# Side-chain requirements of a minibinder against plastocyanin

The target was plastocyanin from Burkholderiales.

Target sequence: MAAELSIQVLDRDGKPLPDAVVILESTATGARPQPKMEHAIEQEGMRFVPALSVVHLATKVNFVNLDRWDHHVRGGVVGPGGVYLDPSQGYAFRLAGKTPGKSPAREQRQYSQTGPQLLGCHLHASMRGHLYVTDSPWAAVSDAQGQLRLSGVPAGSGRLRVWHADELVETPAMAIQVLEGMAPVRMATQVAPLKKRAPAGPSYGY

Starting minibinder: SNAESTRRIDAALKELGVAIRKHHIEKGDDQLLLFLKHTRGDFDARRGRLTREELDEYEHALEQMREILAQ

Modelled complex:
């Protein structure tokens, strides 16, 4: 009854695309996996960790500051091109810097809108992350080889959606018929080929 | 004024830069170097385009760093 769906996401040139969010929409009869109820997004080393999260509307997201100085969390829904849809909307809050021996500052949120959000910091524009909120129990992020798996998928009709932060043109949803034991699915996108990963080091030339 | 705040922030980044690098050499603490690198870089990239509120946040962050270094 339940199937496992293997997917590889590809960039415009047919190369593997990491950090793509894939969501299955299905109304087929079958048991539905329980969504993740809690998820942590940490601020550490001037980064959001993880840099990309997929969560459900039911998920409580805990923002935690593990750096020794204050950070802000700024968030809001983004559109194609990855910029805030309405810069006057959204949220922001400060998390105090970690003091040794004390519990780190945290703030919890639960979201009421699906779709991609850009996470940032007022002070450090280079500090960016993404959060995708879904109402589907079947969602995952592609790995370094562009691969992901969705488990507990009912056999039958569905649609696959993909989102990537570098996507300039929305990829149309892909109709799919889910079968037990089916071959991996390839999802093409129009995302430009990723640049080679830069060596670890300052991007600002200090 | 915004110009005065910008000058104070620039001076503070230079002063703190010396102190943070000394702290790193003496203590091996890489975390404060991350603060300096990102704060100087983001400030320089946005110089002249910062709002009053953003300038106030920079001044707050730099004062907090002074307090951390004094510990």
């Amino acid at each position: 009854m339940a199937a496992e769906l293997s997917i590889q996401v590809l960039d415009r040139d047919g190369k593997p695309l990491p950090d793509a969010v894939v969501i299955l929409e299905s109304t087929a009869t079958g048991a539905r996996p329980q969504p993740k109820m809690e998820h942590a997004i940490e601020q550490e080393g001037m980064r959001f960790v993880p840099a990309l999260s997929v969560v459900h509307l039911a998920t409580k997201v805990n923002f935690v500051n593990l750096d020794r100085w204050d950070h802000h969390v700024r968030g809001g829904v983004v559109g194609p091109g990855g910029v805030y849809l309405d810069p006057s909307q959204g949220y922001a809050f400060r998390l105090a810097g970690k003091t040794p021996g004390k519990s780190p500052a945290r703030e919890q949120r639960q979201y009421s809108q699906t779709g991609p959000q850009l996470l940032g910091c007022h002070l450090h524009a280079s500090m960016r992350g993404h959060l995708y909120v879904t109402d589907s129990p079947w969602a995952a992020v592609s790995d370094a080889q562009g691969q992901l798996r969705l488990s507990g998928v009912p056999a039958g009709s569905g649609r696959l959606r993909v989102w990537h932060a570098d996507e300039l043109v929305e990829t149309p949803a892909m109709a799919i018929q889910v079968l037990e034991g089916m071959a991996p699915v390839r999802m093409a996108t129009q995302v430009a080929p990723l640049k080679k990963r830069a060596p670890a080091g300052p991007s600002y030339g200090y | 004024s915004n110009a005065e705040s910008t000058r104070r922030i620039d001076a503070a980044l230079k002063e703190l830069g010396v102190a943070i690098r000394k702290h790193h050499i003496e203590k091996g603490d890489d975390q404060l170097l991350l603060f300096l690198k990102h704060t100087r870089g983001d400030f320089d990239a946005r110089r002249g385009r910062l709002t009053r509120e953003e300038l106030d946040e920079y001044e707050h962050a730099l004062e907090q760093m002074r307090e951390i270094l004094a510990q």

All structures and binding changes described here were computed predictions, not measurements.

## Helix 3 opposite the target's H72, R94 and L123

The first mutant, E to F at binder position 57, was predicted to bind about as well as the starting design, which remained the incumbent. The glutamate had formed a salt bridge with target R94 and both hydrogen-bonded to and packed against target H72. Phenylalanine gave up the polar contacts but lay against target H72 and H122, so ring packing may have made up for them.

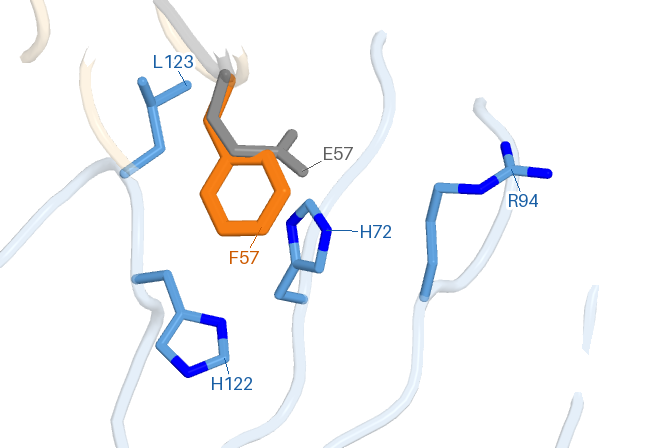
E to F at position 57, with the old side chain in gray, the new one in orange and target H72, R94, H122 and L123 in blue. Only one of the repeated predictions is pictured each time, with dashes for its possible hydrogen bonds; the text counts only contacts that most of the models share.

H to Y at position 60 kept predicted binding steady. The histidine had hydrogen-bonded to target D70 and R94, whereas tyrosine bonded to and rested against D70 alone. Binder Q64 also lost a hydrogen bond to D70. The added packing perhaps offset these losses.

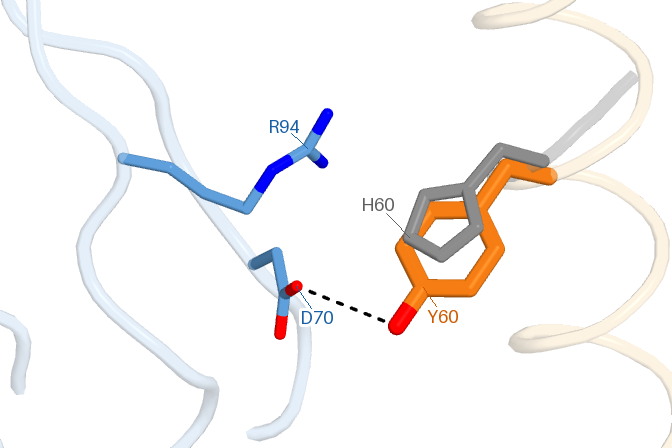
H to Y at position 60, with target D70 and R94.

After Y to I at position 58, modelled binding remained comparable. Isoleucine could not reproduce the tyrosine's hydrogen bond to the backbone of target L123, but it preserved the packing against that leucine, which binder A61 now also touched. The hydrogen bond therefore appeared dispensable.

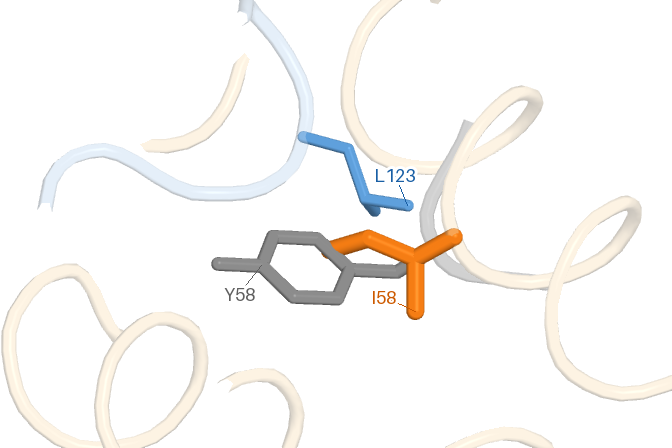
Y to I at position 58, with target L123.

H to D at position 60 was binding-neutral in the predictions. In place of the histidine's hydrogen bonds, aspartate formed a salt bridge with target R94 but brought its negative charge close to target D70. Attraction and repulsion plausibly cancelled, and the starting design was still the incumbent.

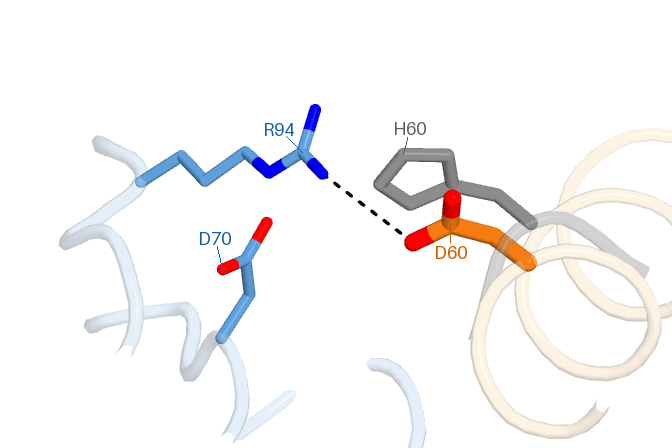
H to D at position 60, with target D70 and R94.

## Helix 2 and the target loop from H122 to S126

With D to Y at position 42, the computed interaction kept the strength of the incumbent's. The aspartate had lain against target H124 and hydrogen-bonded to the S126 side chain and the backbone of A125 and S126. Tyrosine instead packed against target L123 and A125, while binder R46 and Y58 each lost a bond to the loop's backbone. Nonpolar contact apparently compensated without adding any advantage.

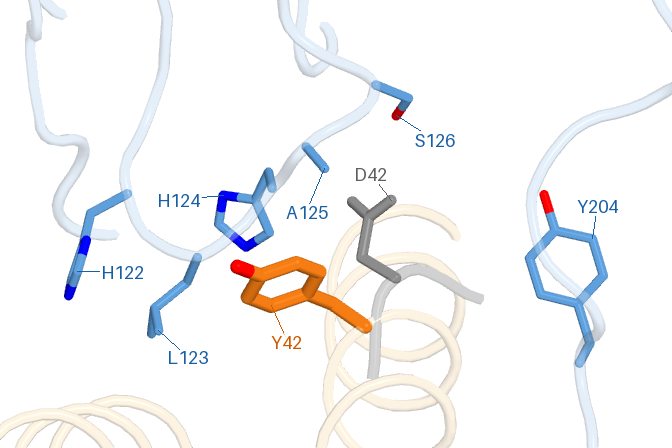
D to Y at position 42, with target H122 to S126 and Y204.

The next edit, H to V at position 38, tightened the binder's predicted hold on the target. The histidine had touched target M46 and hydrogen-bonded to S126. Valine surrendered that bond but packed against both M46 and H124 of the target, suggesting that a compact hydrophobic group suited this space better than a polar ring. This mutant became the incumbent.

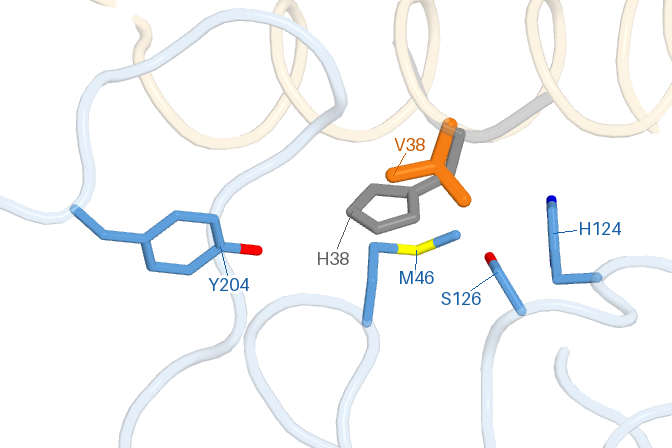
H to V at position 38, with target M46, H124, S126 and Y204.

The mutant carrying D to T at position 42 was expected to bind less avidly than the new incumbent. The aspartate had bonded to the side chain and backbone of target S126, whereas threonine bonded to the backbone of L123 and A125 and packed along the loop. Since tyrosine had been tolerated, the S126 bonds were not always essential. The small threonine may have offered too little in exchange, or those bonds may have mattered more once binder H38 no longer held S126.

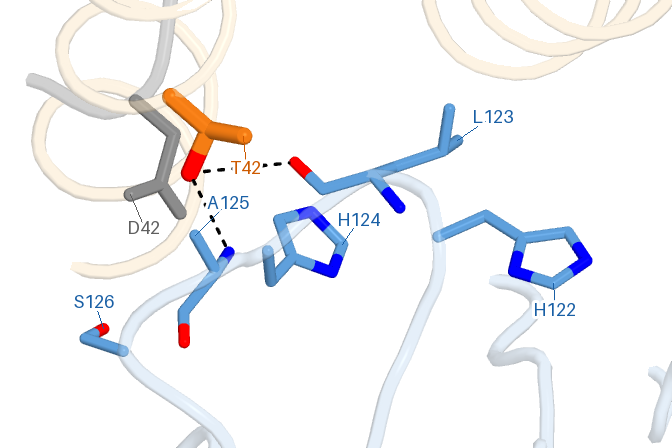
D to T at position 42, with target H122 to S126.

## Around the target's R68, W69 and M46

I to F at position 68, near the end of helix 3, lowered predicted binding. Isoleucine had rested against target R68, which the phenylalanine scarcely reached. Binder Q64, a helical turn away, also lost its packing with target W69 and its bond to the D70 backbone. The rigid ring probably fitted poorly and disturbed its neighbour.

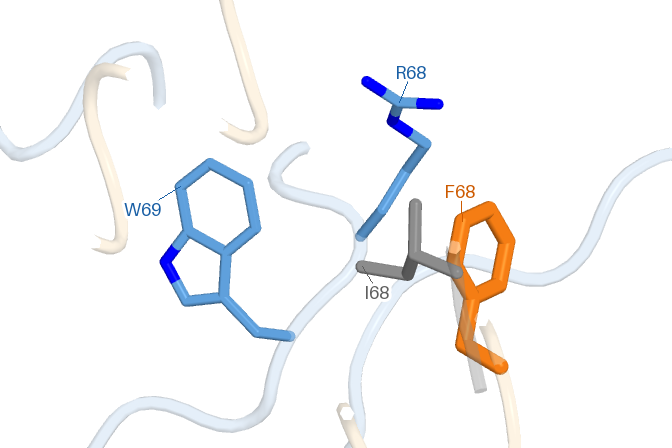
I to F at position 68, with target R68 and W69.

Modelled binding deteriorated after Q to F at position 31, in helix 2. The glutamine had hydrogen-bonded to target R68 and leaned on W69. Phenylalanine touched both but could not supply the bond, and the salt bridge from binder D29 to R68 disappeared. A new hydrogen bond from binder Q71 to that arginine seemed insufficient to replace its former polar partners.

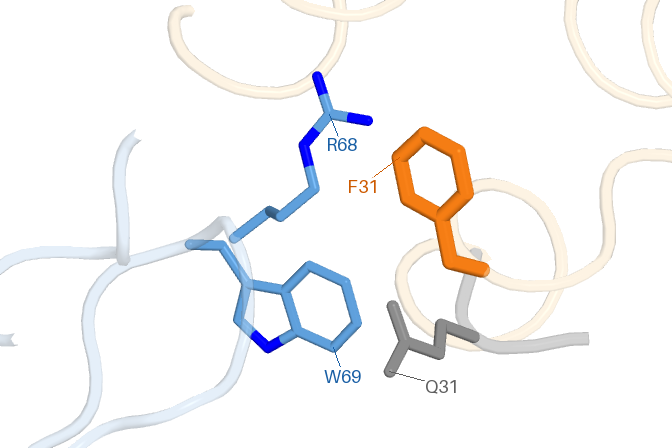
Q to F at position 31, with target R68 and W69.

V to N at position 38 was a predicted loss for binding. Asparagine stayed in contact with target M46 but lacked the valine's packing against H124. Because asparagine is also fairly small, the result suggested that valine's advantage over histidine lay in its hydrophobic, branched shape and not merely in its size.

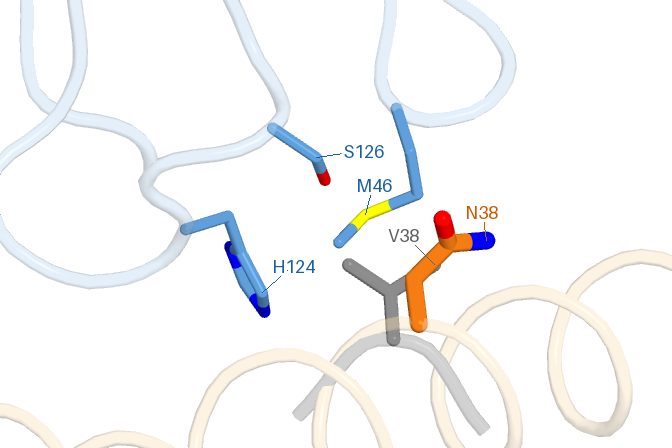
V to N at position 38, with target M46, H124 and S126.

With Q to V at position 64, in helix 3, the computed interaction lost strength against the incumbent. Glutamine had extended across target W69 and D70 and hydrogen-bonded to the D70 backbone, while valine retained only the W69 contact. Binder I68 also shifted from target R68 to W69. The position appeared to need the reach and polar tip of glutamine.

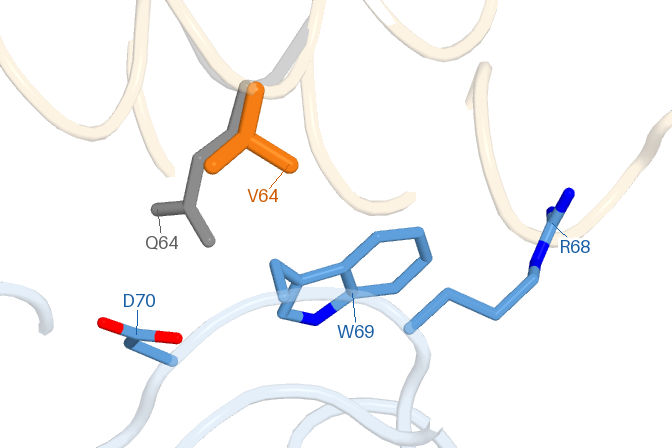
Q to V at position 64, with target R68, W69 and D70.

## Helix 1 and the margins of the interface

T to V at position 6 left the predicted hold neither tighter nor looser. Neither residue at this helix 1 site made a lasting contact with the target, which probably explained why exchanging a hydroxyl for a methyl group mattered little. The incumbent still differed from the start only by V38.

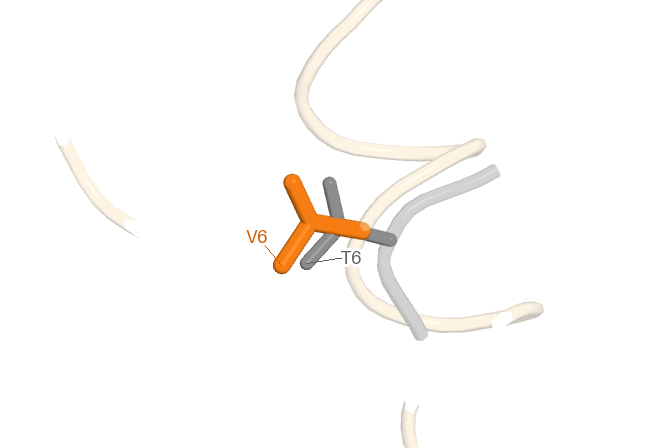
T to V at position 6, with no target residue near enough to be drawn.

The mutant with I to L at position 68 was predicted to bind more avidly than the incumbent. Both isomers packed against target R68. Elsewhere, binder K37 gained contact with target G205, and binder E57 lost its hydrogen bond to target H72. These contacts did not clearly explain the gain, although leucine favors helices more than isoleucine does and is less bulky than phenylalanine. L68 was carried forward with V38.

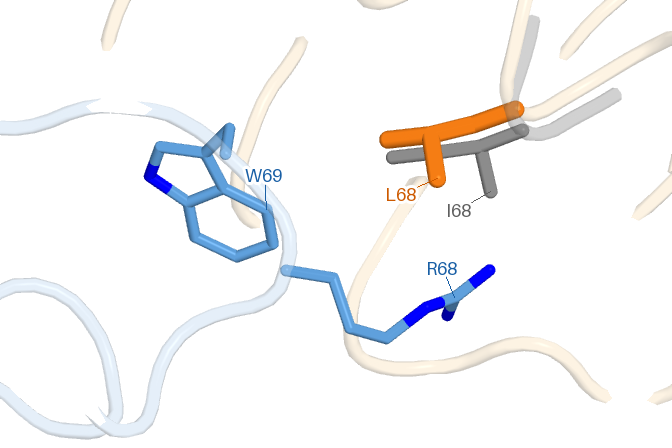
I to L at position 68, with target R68 and W69.

L to R at position 34, in helix 2, kept computed binding steady. Arginine preserved the leucine's packing against target G45 and M46 and added a hydrogen bond to the G45 backbone. It also placed a positive charge near target R47, which may have cancelled the benefit. The edit was not retained.

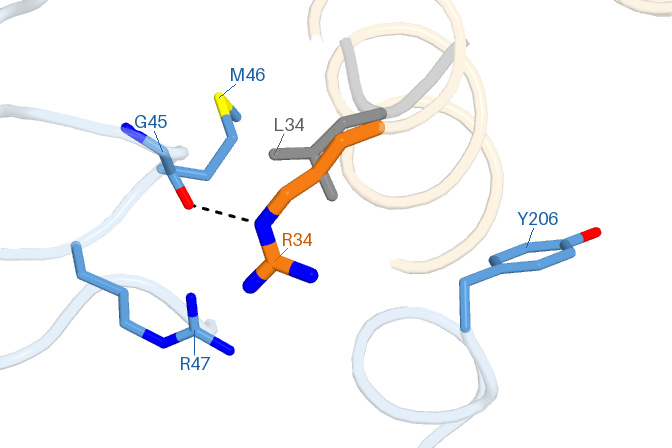
L to R at position 34, with target G45, M46, R47 and Y206.

## Side chains facing the target's L123 and W69

When Y to I at position 58 was repeated alongside V38 and L68, predicted binding again remained comparable. As before, isoleucine kept the packing with target L123 and gave up the bond to its backbone. Tolerance of this exchange thus held in both backgrounds, and the incumbent was unchanged.

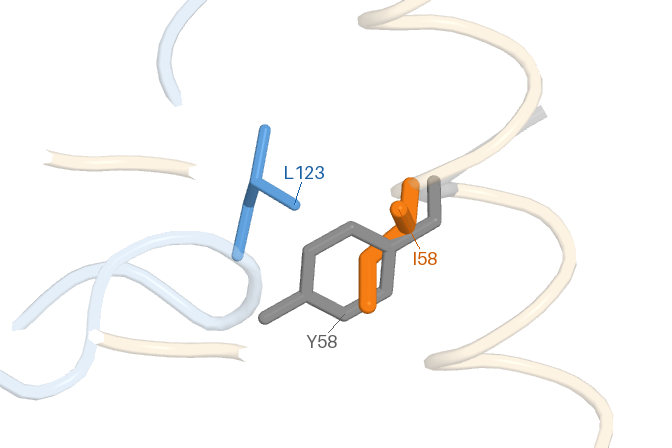
Y to I at position 58, with target L123.

F to N at position 35, in helix 2, was a loss for modelled binding. The phenylalanine had spanned target M46, W69 and H124, linking separate loops. Asparagine reached only M46 and W69, and the hydrogen bond from binder T39 to H124 was lost as well. A small amide was probably a poor substitute for a broad nonpolar ring among these side chains.

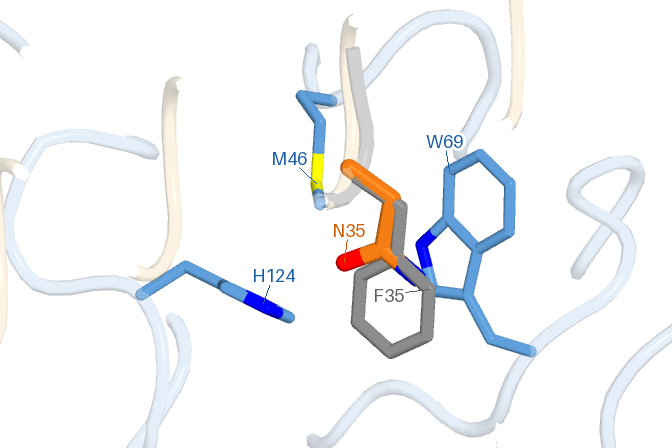
F to N at position 35, with target M46, W69 and H124.

With Y to G at position 58, the predicted interaction gained strength over the incumbent. The tyrosine's packing and backbone bond with target L123 gave way to only a glancing contact, while binder H60 gained a hydrogen bond to target R94. The local contacts did not account for the improvement. Since isoleucine had been neutral, removing the side chain entirely may have let helix 3 settle in a way that neither larger residue allowed. This mutant became the incumbent.

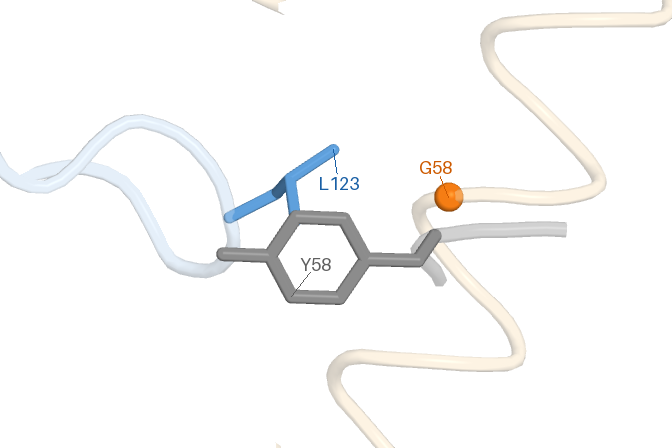
Y to G at position 58, with target L123.

L to Y at position 32, in helix 2, loosened the binder's predicted hold. Leucine had only grazed target R68 and W69, and tyrosine packed against both. However, binder H60 lost its packing with target D70 and its hydrogen bonds to D70 and R94. Added bulk at one site may therefore have displaced useful contacts at another, and the edit was set aside.

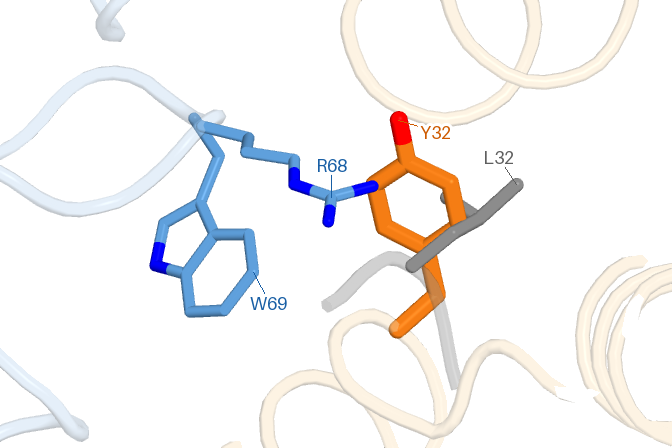
L to Y at position 32, with target R68 and W69.

## The interface as a whole

The best design overall combined H to V at position 38, Y to G at position 58 and I to L at position 68. It was predicted to bind far better than the starting design, and its interface was modelled with confidence.

Final sequence: SNAESTRRIDAALKELGVAIRKHHIEKGDDQLLLFLKVTRGDFDARRGRLTREELDEGEHALEQMRELLAQ

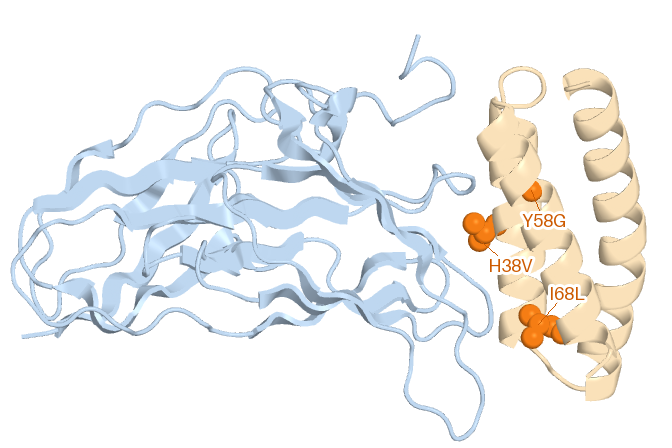
The whole final complex, with the target in pale blue, the binder in pale orange and the side chains that differ from the start as orange spheres.

On helix 2 of the binder, the predictions favored hydrophobic side chains flanked by polar contacts: an aromatic ring at position 35 against target M46 and W69, and a compact nonpolar residue at position 38 beside M46. Glutamine was preferred to phenylalanine at position 31, where it was compatible with the salt bridge from binder D29 to target R68. Aspartate at position 42 engaged target S126, although tyrosine was tolerated there in the starting design. Binder T39 hydrogen-bonded to target H124 but, like D29, was never varied.

On helix 3, they favored a long polar side chain at position 64 to reach the backbone of target D70, leucine at position 68 against target R68 and W69, and glycine at position 58. Binder positions 57 and 60, like 34 on helix 2, accepted different chemistry without a predicted gain.

The choices to avoid, according to the predictions, were small polar residues at positions 35 and 38, threonine at 42, valine at 64, and aromatic rings at 31, 32 or 68 around target R68 and W69. New charges brought no benefit where they lay beside a like charge on the target.